# A nanobody against PMI1, substitution by substitution

The target was PLASTID MOVEMENT IMPAIRED 1 (PMI1) from Arabidopsis thaliana.

Target sequence: LVRIGMQKLSCLLSVEVVAAQNLPASMNGLRLGVCVRKKETKDGAVQTMPCRVSQGSADFEETLFIKCHVYYSPANGKGSPAKFEARPFLFYLFAVDAKELEFGRHVVDLSELIQESVEKMNYEGARVRQWDMNWGLSGKAKGGELALKLGFQI

Starting nanobody, numbered sequentially along the chain: EVQLVESGGGLVQPGGSLRLSCAASGFTISSNYMIGWVRRAPGKGEELVAKISGSYVLYSYANSVSGRFTISADISKNTAYLQMNSLRVEDTAVYYCARYSIFEVSQDYWGQGTLVTVSS

Structure prediction before any mutation:
Amino acid sequence: LVRIGMQKLSCLLSVEVVAAQNLPASMNGLRLGVCVRKKETKDGAVQTMPCRVSQGSADFEETLFIKCHVYYSPANGKGSPAKFEARPFLFYLFAVDAKELEFGRHVVDLSELIQESVEKMNYEGARVRQWDMNWGLSGKAKGGELALKLGFQI
Amino acid sequence: EVQLVESGGGLVQPGGSLRLSCAASGFTISSNYMIGWVRRAPGKGEELVAKISGSYVLYSYANSVSGRFTISADISKNTAYLQMNSLRVEDTAVYYCARYSIFEVSQDYWGQGTLVTVSS
Repeated sequence: LVRIGMQKLSCLLSVEVVAAQNLPASMNGLRLGVCVRKKETKDGAVQTMPCRVSQGSADFEETLFIKCHVYYSPANGKGSPAKFEARPFLFYLFAVDAKELEFGRHVVDLSELIQESVEKMNYEGARVRQWDMNWGLSGKAKGGELALKLGFQI
Repeated sequence: EVQLVESGGGLVQPGGSLRLSCAASGFTISSNYMIGWVRRAPGKGEELVAKISGSYVLYSYANSVSGRFTISADISKNTAYLQMNSLRVEDTAVYYCARYSIFEVSQDYWGQGTLVTVSS
């Protein structure tokens, strides 16, 4: 599809995967990974190295980087702000040796992060480019959480 | 036969720099693989250092090296590199080059390793 009238913004998405925490004891010994990918495609996914759960935690301490593009319509002289096309990313925890287990999925749209950063720059004079996330897990991991820090650069 | 050959290790003082190379043969660095670095320090297990895809668009670093180390690849030379700056004594380890499938969490080939020693 041709994106008529749109410009391309090159972005670097960073995902600091800190840990999966407060996991039930039944998960101790599992090897876990975290995958980040574009929601629409399965190619171009990036994952952490596996981490074994010990005492209810898997401590990834790995930062993933994804180079990508976001298309946008520039602001016009009639007061319309720049409009960024959706760029959703899918995030999920998985068990290396038990891929059938599901622990929940999360979607973050990079266009919304960009828009929030622009809005905070206009209001506060400083661009916010990092978000701390603490996502609840489901399934076998219910009660646990996934700790991430999201960021981007242009 | 797939082979990964590391080079560039040595002795360096804290705050110094080294550049490691990993020459690949028996396959072409491509978008289907990541090439990375794992290190093993005395008394410690294996630790991911960094990895990068052949398309250059996907990469990662261990938090302990982020901002100090830079991974890169040159597909025309079938070689991956690790630029290590601001080296610390705790970076002392044998560094191994490894290959990963882009959709697999485990490495399927390892090099022989290159020793990096950071001491005054």

All structures and binding outcomes here were computed predictions, with nothing measured at the bench.

## 1. Tyrosine 100 to phenylalanine

The bottom line on changing the nanobody's tyrosine 100 to phenylalanine was that predicted binding was essentially unaffected. Either ring at this CDR3 position rested against target Met49, so the hydroxyl seemed dispensable. In the binder's framework, Asn63 picked up a contact with target Glu62 and a hydrogen bond to the backbone of target Thr63, without evident benefit. The starting sequence remained the baseline.

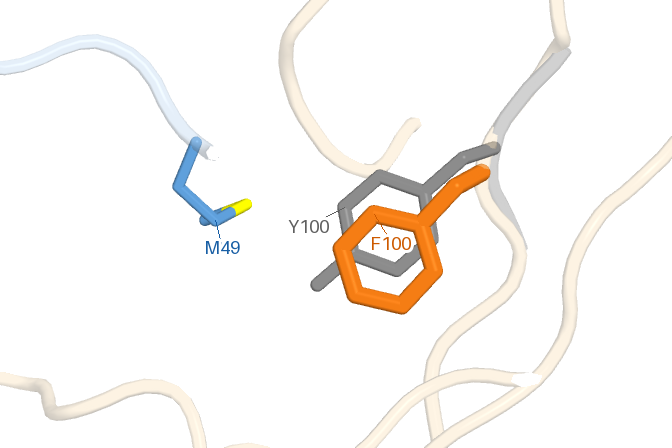
Tyrosine 100 to phenylalanine beside target Met49, with the old side chain in gray, the new one in orange and the target in blue. Each close-up shows one of several predicted models, with close polar atoms joined by dashes; the text goes by what most predictions agree on, which may be fewer bonds.

## 2. Tyrosine 59 to threonine

With tyrosine 59 changed to threonine in CDR2, affinity was predicted to fall sharply. The tyrosine had lain against target Leu12, Phe65 and Lys67 while its main chain hydrogen-bonded to that of Phe65. The threonine variant could not be placed reliably on the target. A small, branched side chain probably could not cover the surface that the ring had, and Tyr59 stayed.

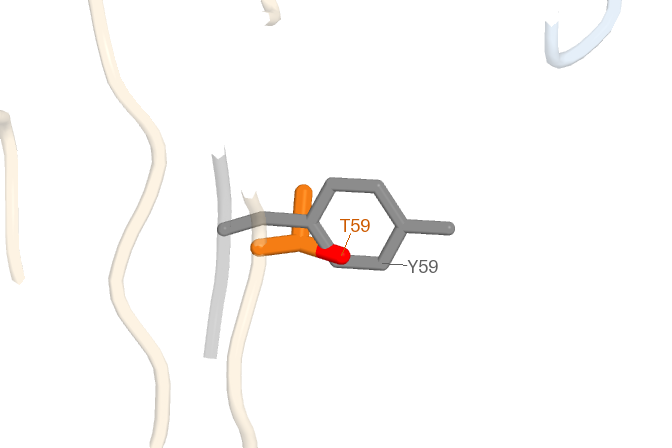
Tyrosine 59 to threonine, with the old binder superimposed on the new pose and no target residue near enough to draw.

## 3. Tyrosine 100 to isoleucine

Tyrosine 100 to isoleucine came out as slightly affinity-enhancing in the prediction. The smaller side chain only grazed target Met49, and binder Val105 lost its contact with target Phe94. Binder Asn63 gained the same interactions as in design 1, where they had brought no advantage, so the contacts did not really explain the improvement. An aromatic ring was apparently unnecessary here, and the Ile100 design became the baseline.

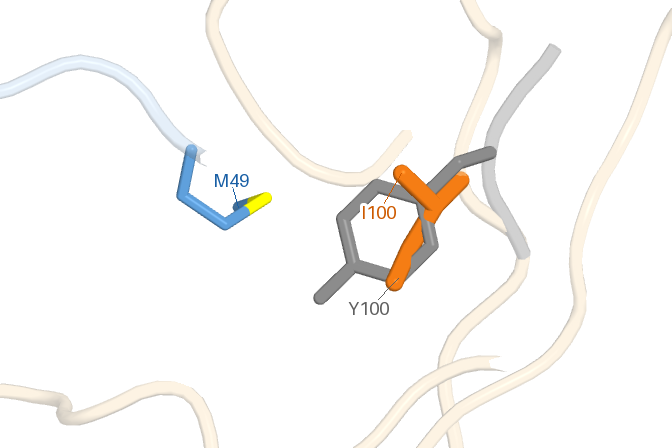
Tyrosine 100 to isoleucine, shown with target Met49.

## 4. Methionine 34 to isoleucine

Built on that baseline, the methionine 34 to isoleucine variant was predicted to be a far weaker binder. Met34, in CDR1, had made only glancing contact with target Val46, yet without it no trustworthy binding arrangement emerged. So small a contact hardly accounted for the loss. The methionine may have supported the nanobody's own loops in a way that branched isoleucine could not, and it was retained.

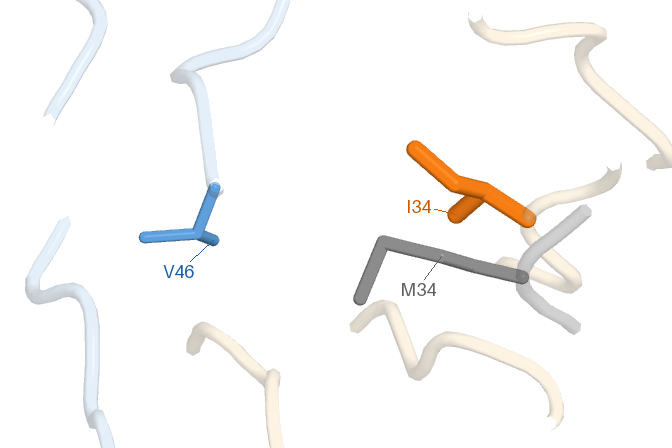
Methionine 34 to isoleucine near target Val46.

## 5. Methionine 34 to lysine

The verdict on methionine 34 to lysine was much poorer predicted binding. Again, a complex with a light touch on target Val46 gave way to an uncertain one. Lysine is unbranched and flexible like methionine, but its charge is costly to bury. Together, the two substitutions suggested that this position needed both methionine's shape and its nonpolar character. The baseline was unchanged.

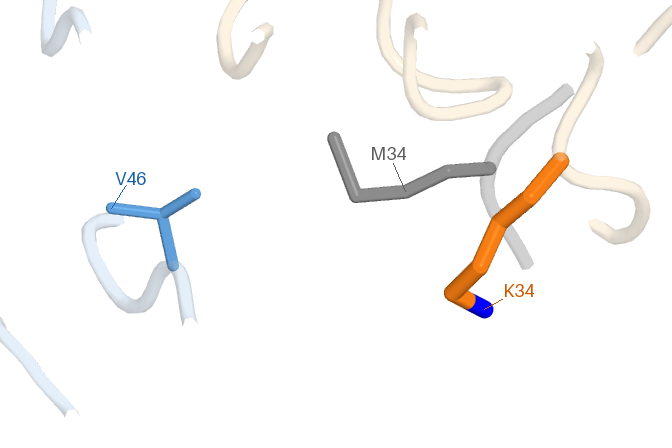
Methionine 34 to lysine near target Val46.

## 6. Valine 57 to leucine

On changing valine 57 to leucine, affinity was expected to stay about where it was. Both CDR2 residues leaned on target Lys67 and shared a main-chain hydrogen bond with it, an interaction that need not depend on side-chain size. Elsewhere, binder Lys51 and Ile100 settled against target Met49, and the backbone of binder Phe103 bonded to target Lys99. These additions brought no clear gain, and the baseline kept Val57.

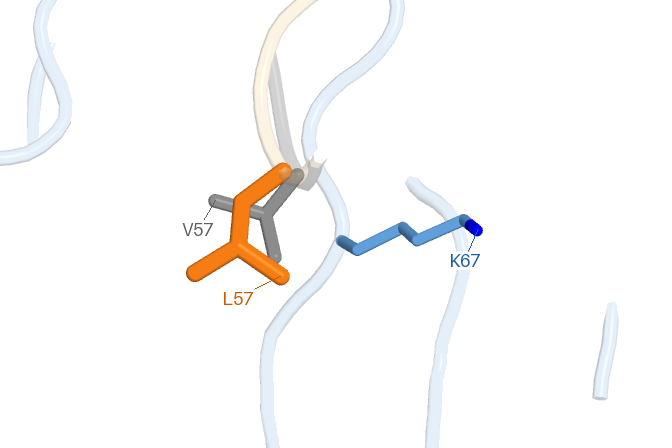
Valine 57 to leucine alongside target Lys67.

## 7. Lysine 51 to arginine

Lysine 51 to arginine was modelled as severely affinity-lowering. From CDR2, the lysine had tied two parts of the target together, through a hydrogen bond to the backbone of Gln47 and a salt bridge with Glu62. With arginine, the complex had no dependable geometry. Positive charge alone was evidently insufficient, perhaps because the broad guanidinium group could not fit where the compact amine had. Lys51 stayed.

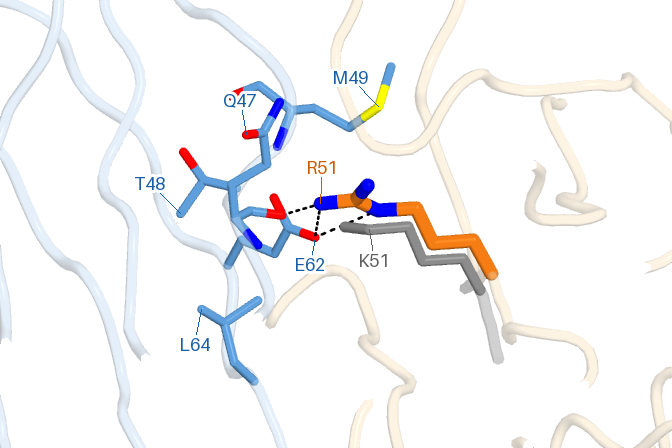
Lysine 51 to arginine among target Gln47, Thr48, Met49, Glu62 and Leu64.

## 8. Phenylalanine 103 to glutamate and glutamine 107 to threonine

This design added two CDR3 substitutions to the baseline, phenylalanine 103 to glutamate and glutamine 107 to threonine, and was the stronger predicted binder. In the baseline, Phe103 had only brushed target Gln47 and Lys99, whereas Glu103 hydrogen-bonded to Lys99 through its backbone. Gln107 had skimmed target Met49, and Thr107 made no persistent contact.

Binder Lys51 and Ile100 also closed onto Met49, and binder Val105 regained target Phe94. An acid near Lys99 may have suited the site better than a poorly buried ring, but several of these contacts had appeared in design 6 without benefit, and neither substitution was tested alone. Both were carried forward.

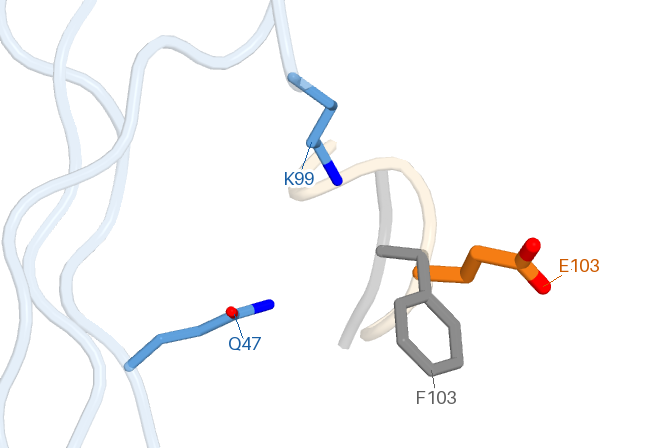
Phenylalanine 103 to glutamate with target Gln47 and Lys99.

## 9. Tyrosine 56 to aspartate

The upshot of tyrosine 56 to aspartate was little change in predicted binding. The CDR2 tyrosine had scarcely reached target Lys67, while the aspartate formed a salt bridge with it and added a hydrogen bond from its own backbone. However, binder Tyr59 lost its contact with that lysine. This loss, or the cost of stripping water from the charges, may have offset the new bonds. The substitution was not kept.

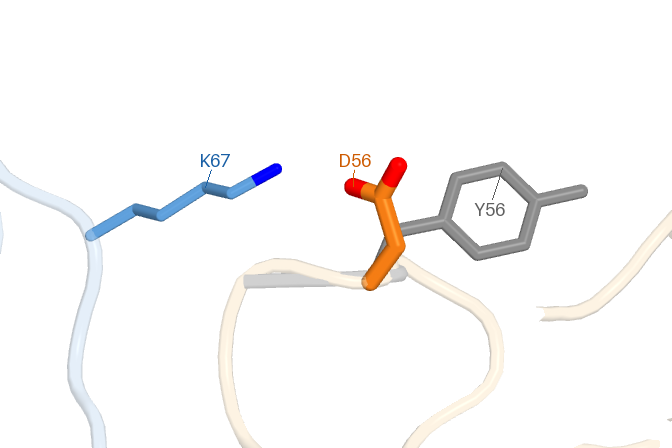
Tyrosine 56 to aspartate next to target Lys67.

## 10. Valine 57 to glutamine and leucine 58 to tyrosine

With valine 57 changed to glutamine and leucine 58 to tyrosine, computed affinity held roughly steady. Gln57 preserved the packing and main-chain bond with target Lys67. Next to it in CDR2, Tyr58 covered target Gly44, Val46 and Ile66 as leucine had, and added a hydrogen bond to the backbone of target Asp43. That bond may merely have replaced one to water. Design 8 remained the baseline.

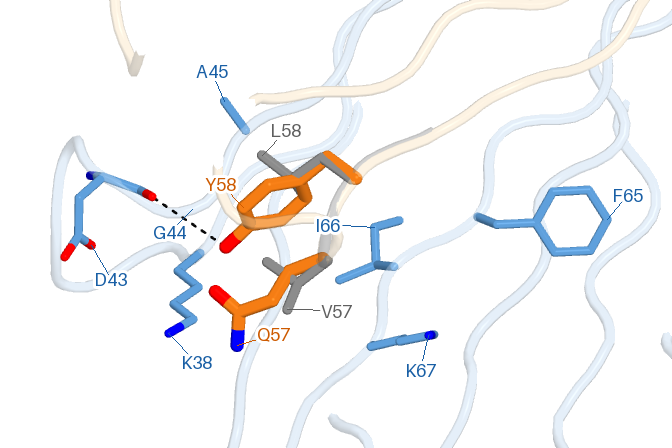
Valine 57 to glutamine and leucine 58 to tyrosine, with target residues including Asp43, Gly44, Ile66 and Lys67.

## 11. Valine 57 to glutamate and leucine 58 to glutamine

The pairing of valine 57 to glutamate with leucine 58 to glutamine was predicted to enhance affinity. Glu57 made the same contacts with target Lys67 as valine had. Gln58 retained target Gly44 and Val46 but let go of Ile66, and binder Tyr59 came away from Lys67. The contacts therefore did not explain the gain. Attraction between Glu57 and Lys67 was plausible, although no salt bridge was seen. Both substitutions entered the baseline.

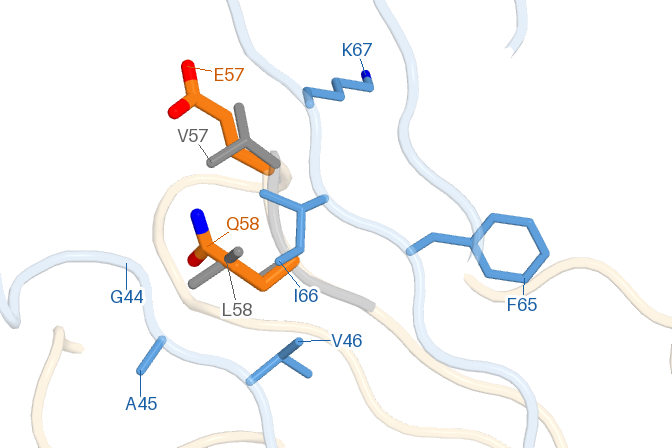
Valine 57 to glutamate and leucine 58 to glutamine, with target residues including Gly44, Val46, Ile66 and Lys67.

## 12. Glutamine 58 to isoleucine and isoleucine 102 to glutamine

Made from the new baseline, the variant combining glutamine 58 to isoleucine with isoleucine 102 to glutamine was the weaker predicted binder. Ile58 met target Gly44 and Val46 just as glutamine had. In CDR3, Ile102 had made a backbone hydrogen bond to target Gln47, whereas Gln102 only skirted Ala45, Val46 and Gln47. Binder Val105 also lost Gln47. A looser hold on this target loop was a likely cause, though this design alone could not assign it to either substitution. Neither was kept.

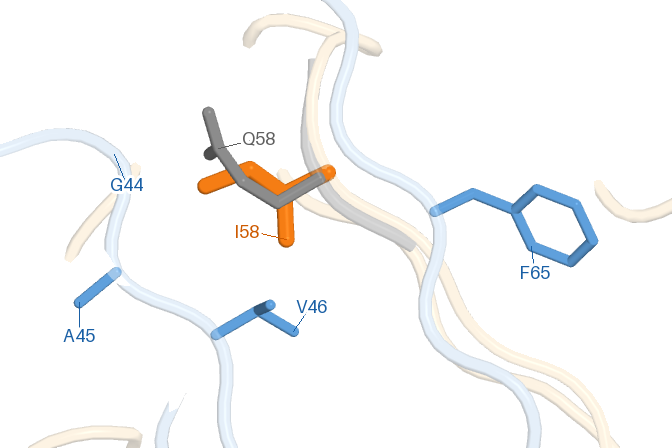
Glutamine 58 to isoleucine beside target Gly44, Ala45, Val46 and Phe65.

## 13. Glutamine 58 to leucine

The net result of returning glutamine 58 to leucine was much the same predicted binding. Leucine kept target Gly44 and Val46 and recovered Ile66, while binder Tyr59 traded target Leu12 for Lys67. Since Glu57 was still present, the comparison pointed to the glutamate as the main source of the gain in design 11. The baseline kept Gln58.

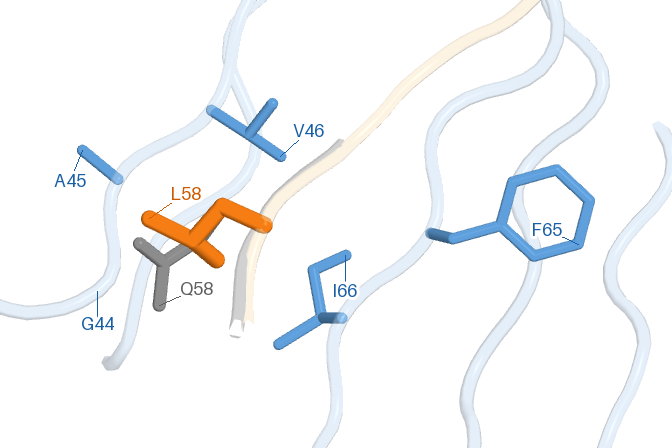
Glutamine 58 to leucine with target Gly44, Ala45, Val46, Phe65 and Ile66.

## 14. Glutamine 58 to isoleucine

When glutamine 58 to isoleucine was the only substitution, affinity was predicted to decrease. The local contacts with target Gly44 and Val46 survived, but CDR3 loosened. Binder Ile102 and Glu103 lost their backbone hydrogen bonds to target Gln47 and Lys99, respectively, and binder Val105 left Gln47.

Ile58 could thus have accounted for the decline in design 12 by itself. Because leucine, glutamine and tyrosine had all been accommodated, branching at the beta carbon was the likely problem, perhaps by shifting how the nanobody sat. The baseline stood.

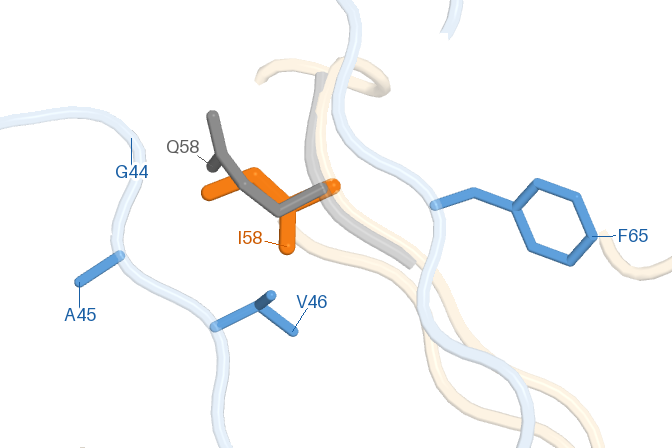
Glutamine 58 to isoleucine, shown with target Gly44, Ala45, Val46 and Phe65.

## What the predictions favored

Design 11 was the best overall, with far better predicted binding than the start. It carried valine 57 to glutamate, leucine 58 to glutamine, tyrosine 100 to isoleucine, phenylalanine 103 to glutamate and glutamine 107 to threonine.

Final sequence: EVQLVESGGGLVQPGGSLRLSCAASGFTISSNYMIGWVRRAPGKGEELVAKISGSYEQYSYANSVSGRFTISADISKNTAYLQMNSLRVEDTAVYYCARISIEEVSTDYWGQGTLVTVSS

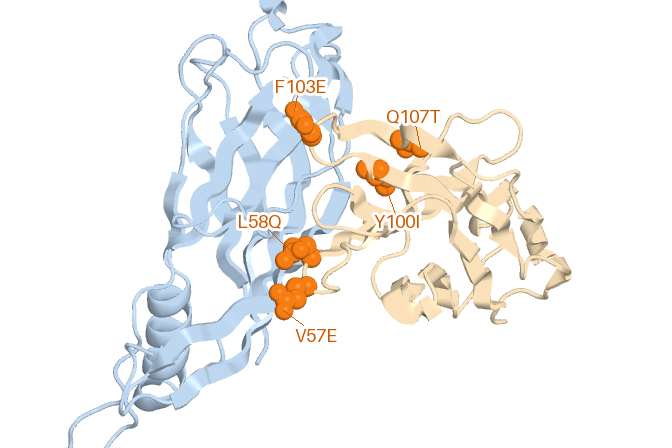
The final complex, with the target in pale blue, the binder in pale orange and side chains that differ from the start as orange spheres.

The modelled interface rested on main-chain pairing of binder residues 57, 59, 61 and 63 with the target strand at Lys67, Phe65, Thr63 and Glu61. Binder Ser60 and Asn63 added polar bonds, and binder Leu48 and Val105 supplied nonpolar packing around target Met49 and Pro50, though none of these four was varied. The CDR3 backbone held target Gln47 and Lys99.

On that foundation, the predictions favored a binder with lysine at 51 to bridge target Gln47 and Glu62, the large tyrosine ring at 59, and methionine at 34. They also leaned toward glutamate at 57, glutamine or leucine at 58, Glu103 with Thr107 as a pair and, slightly, isoleucine at 100. Extra polar bonds from positions 56 and 58 offered no clear advantage. The residues to avoid were isoleucine at 58 and, above all, arginine at 51, threonine at 59, and isoleucine or lysine at 34.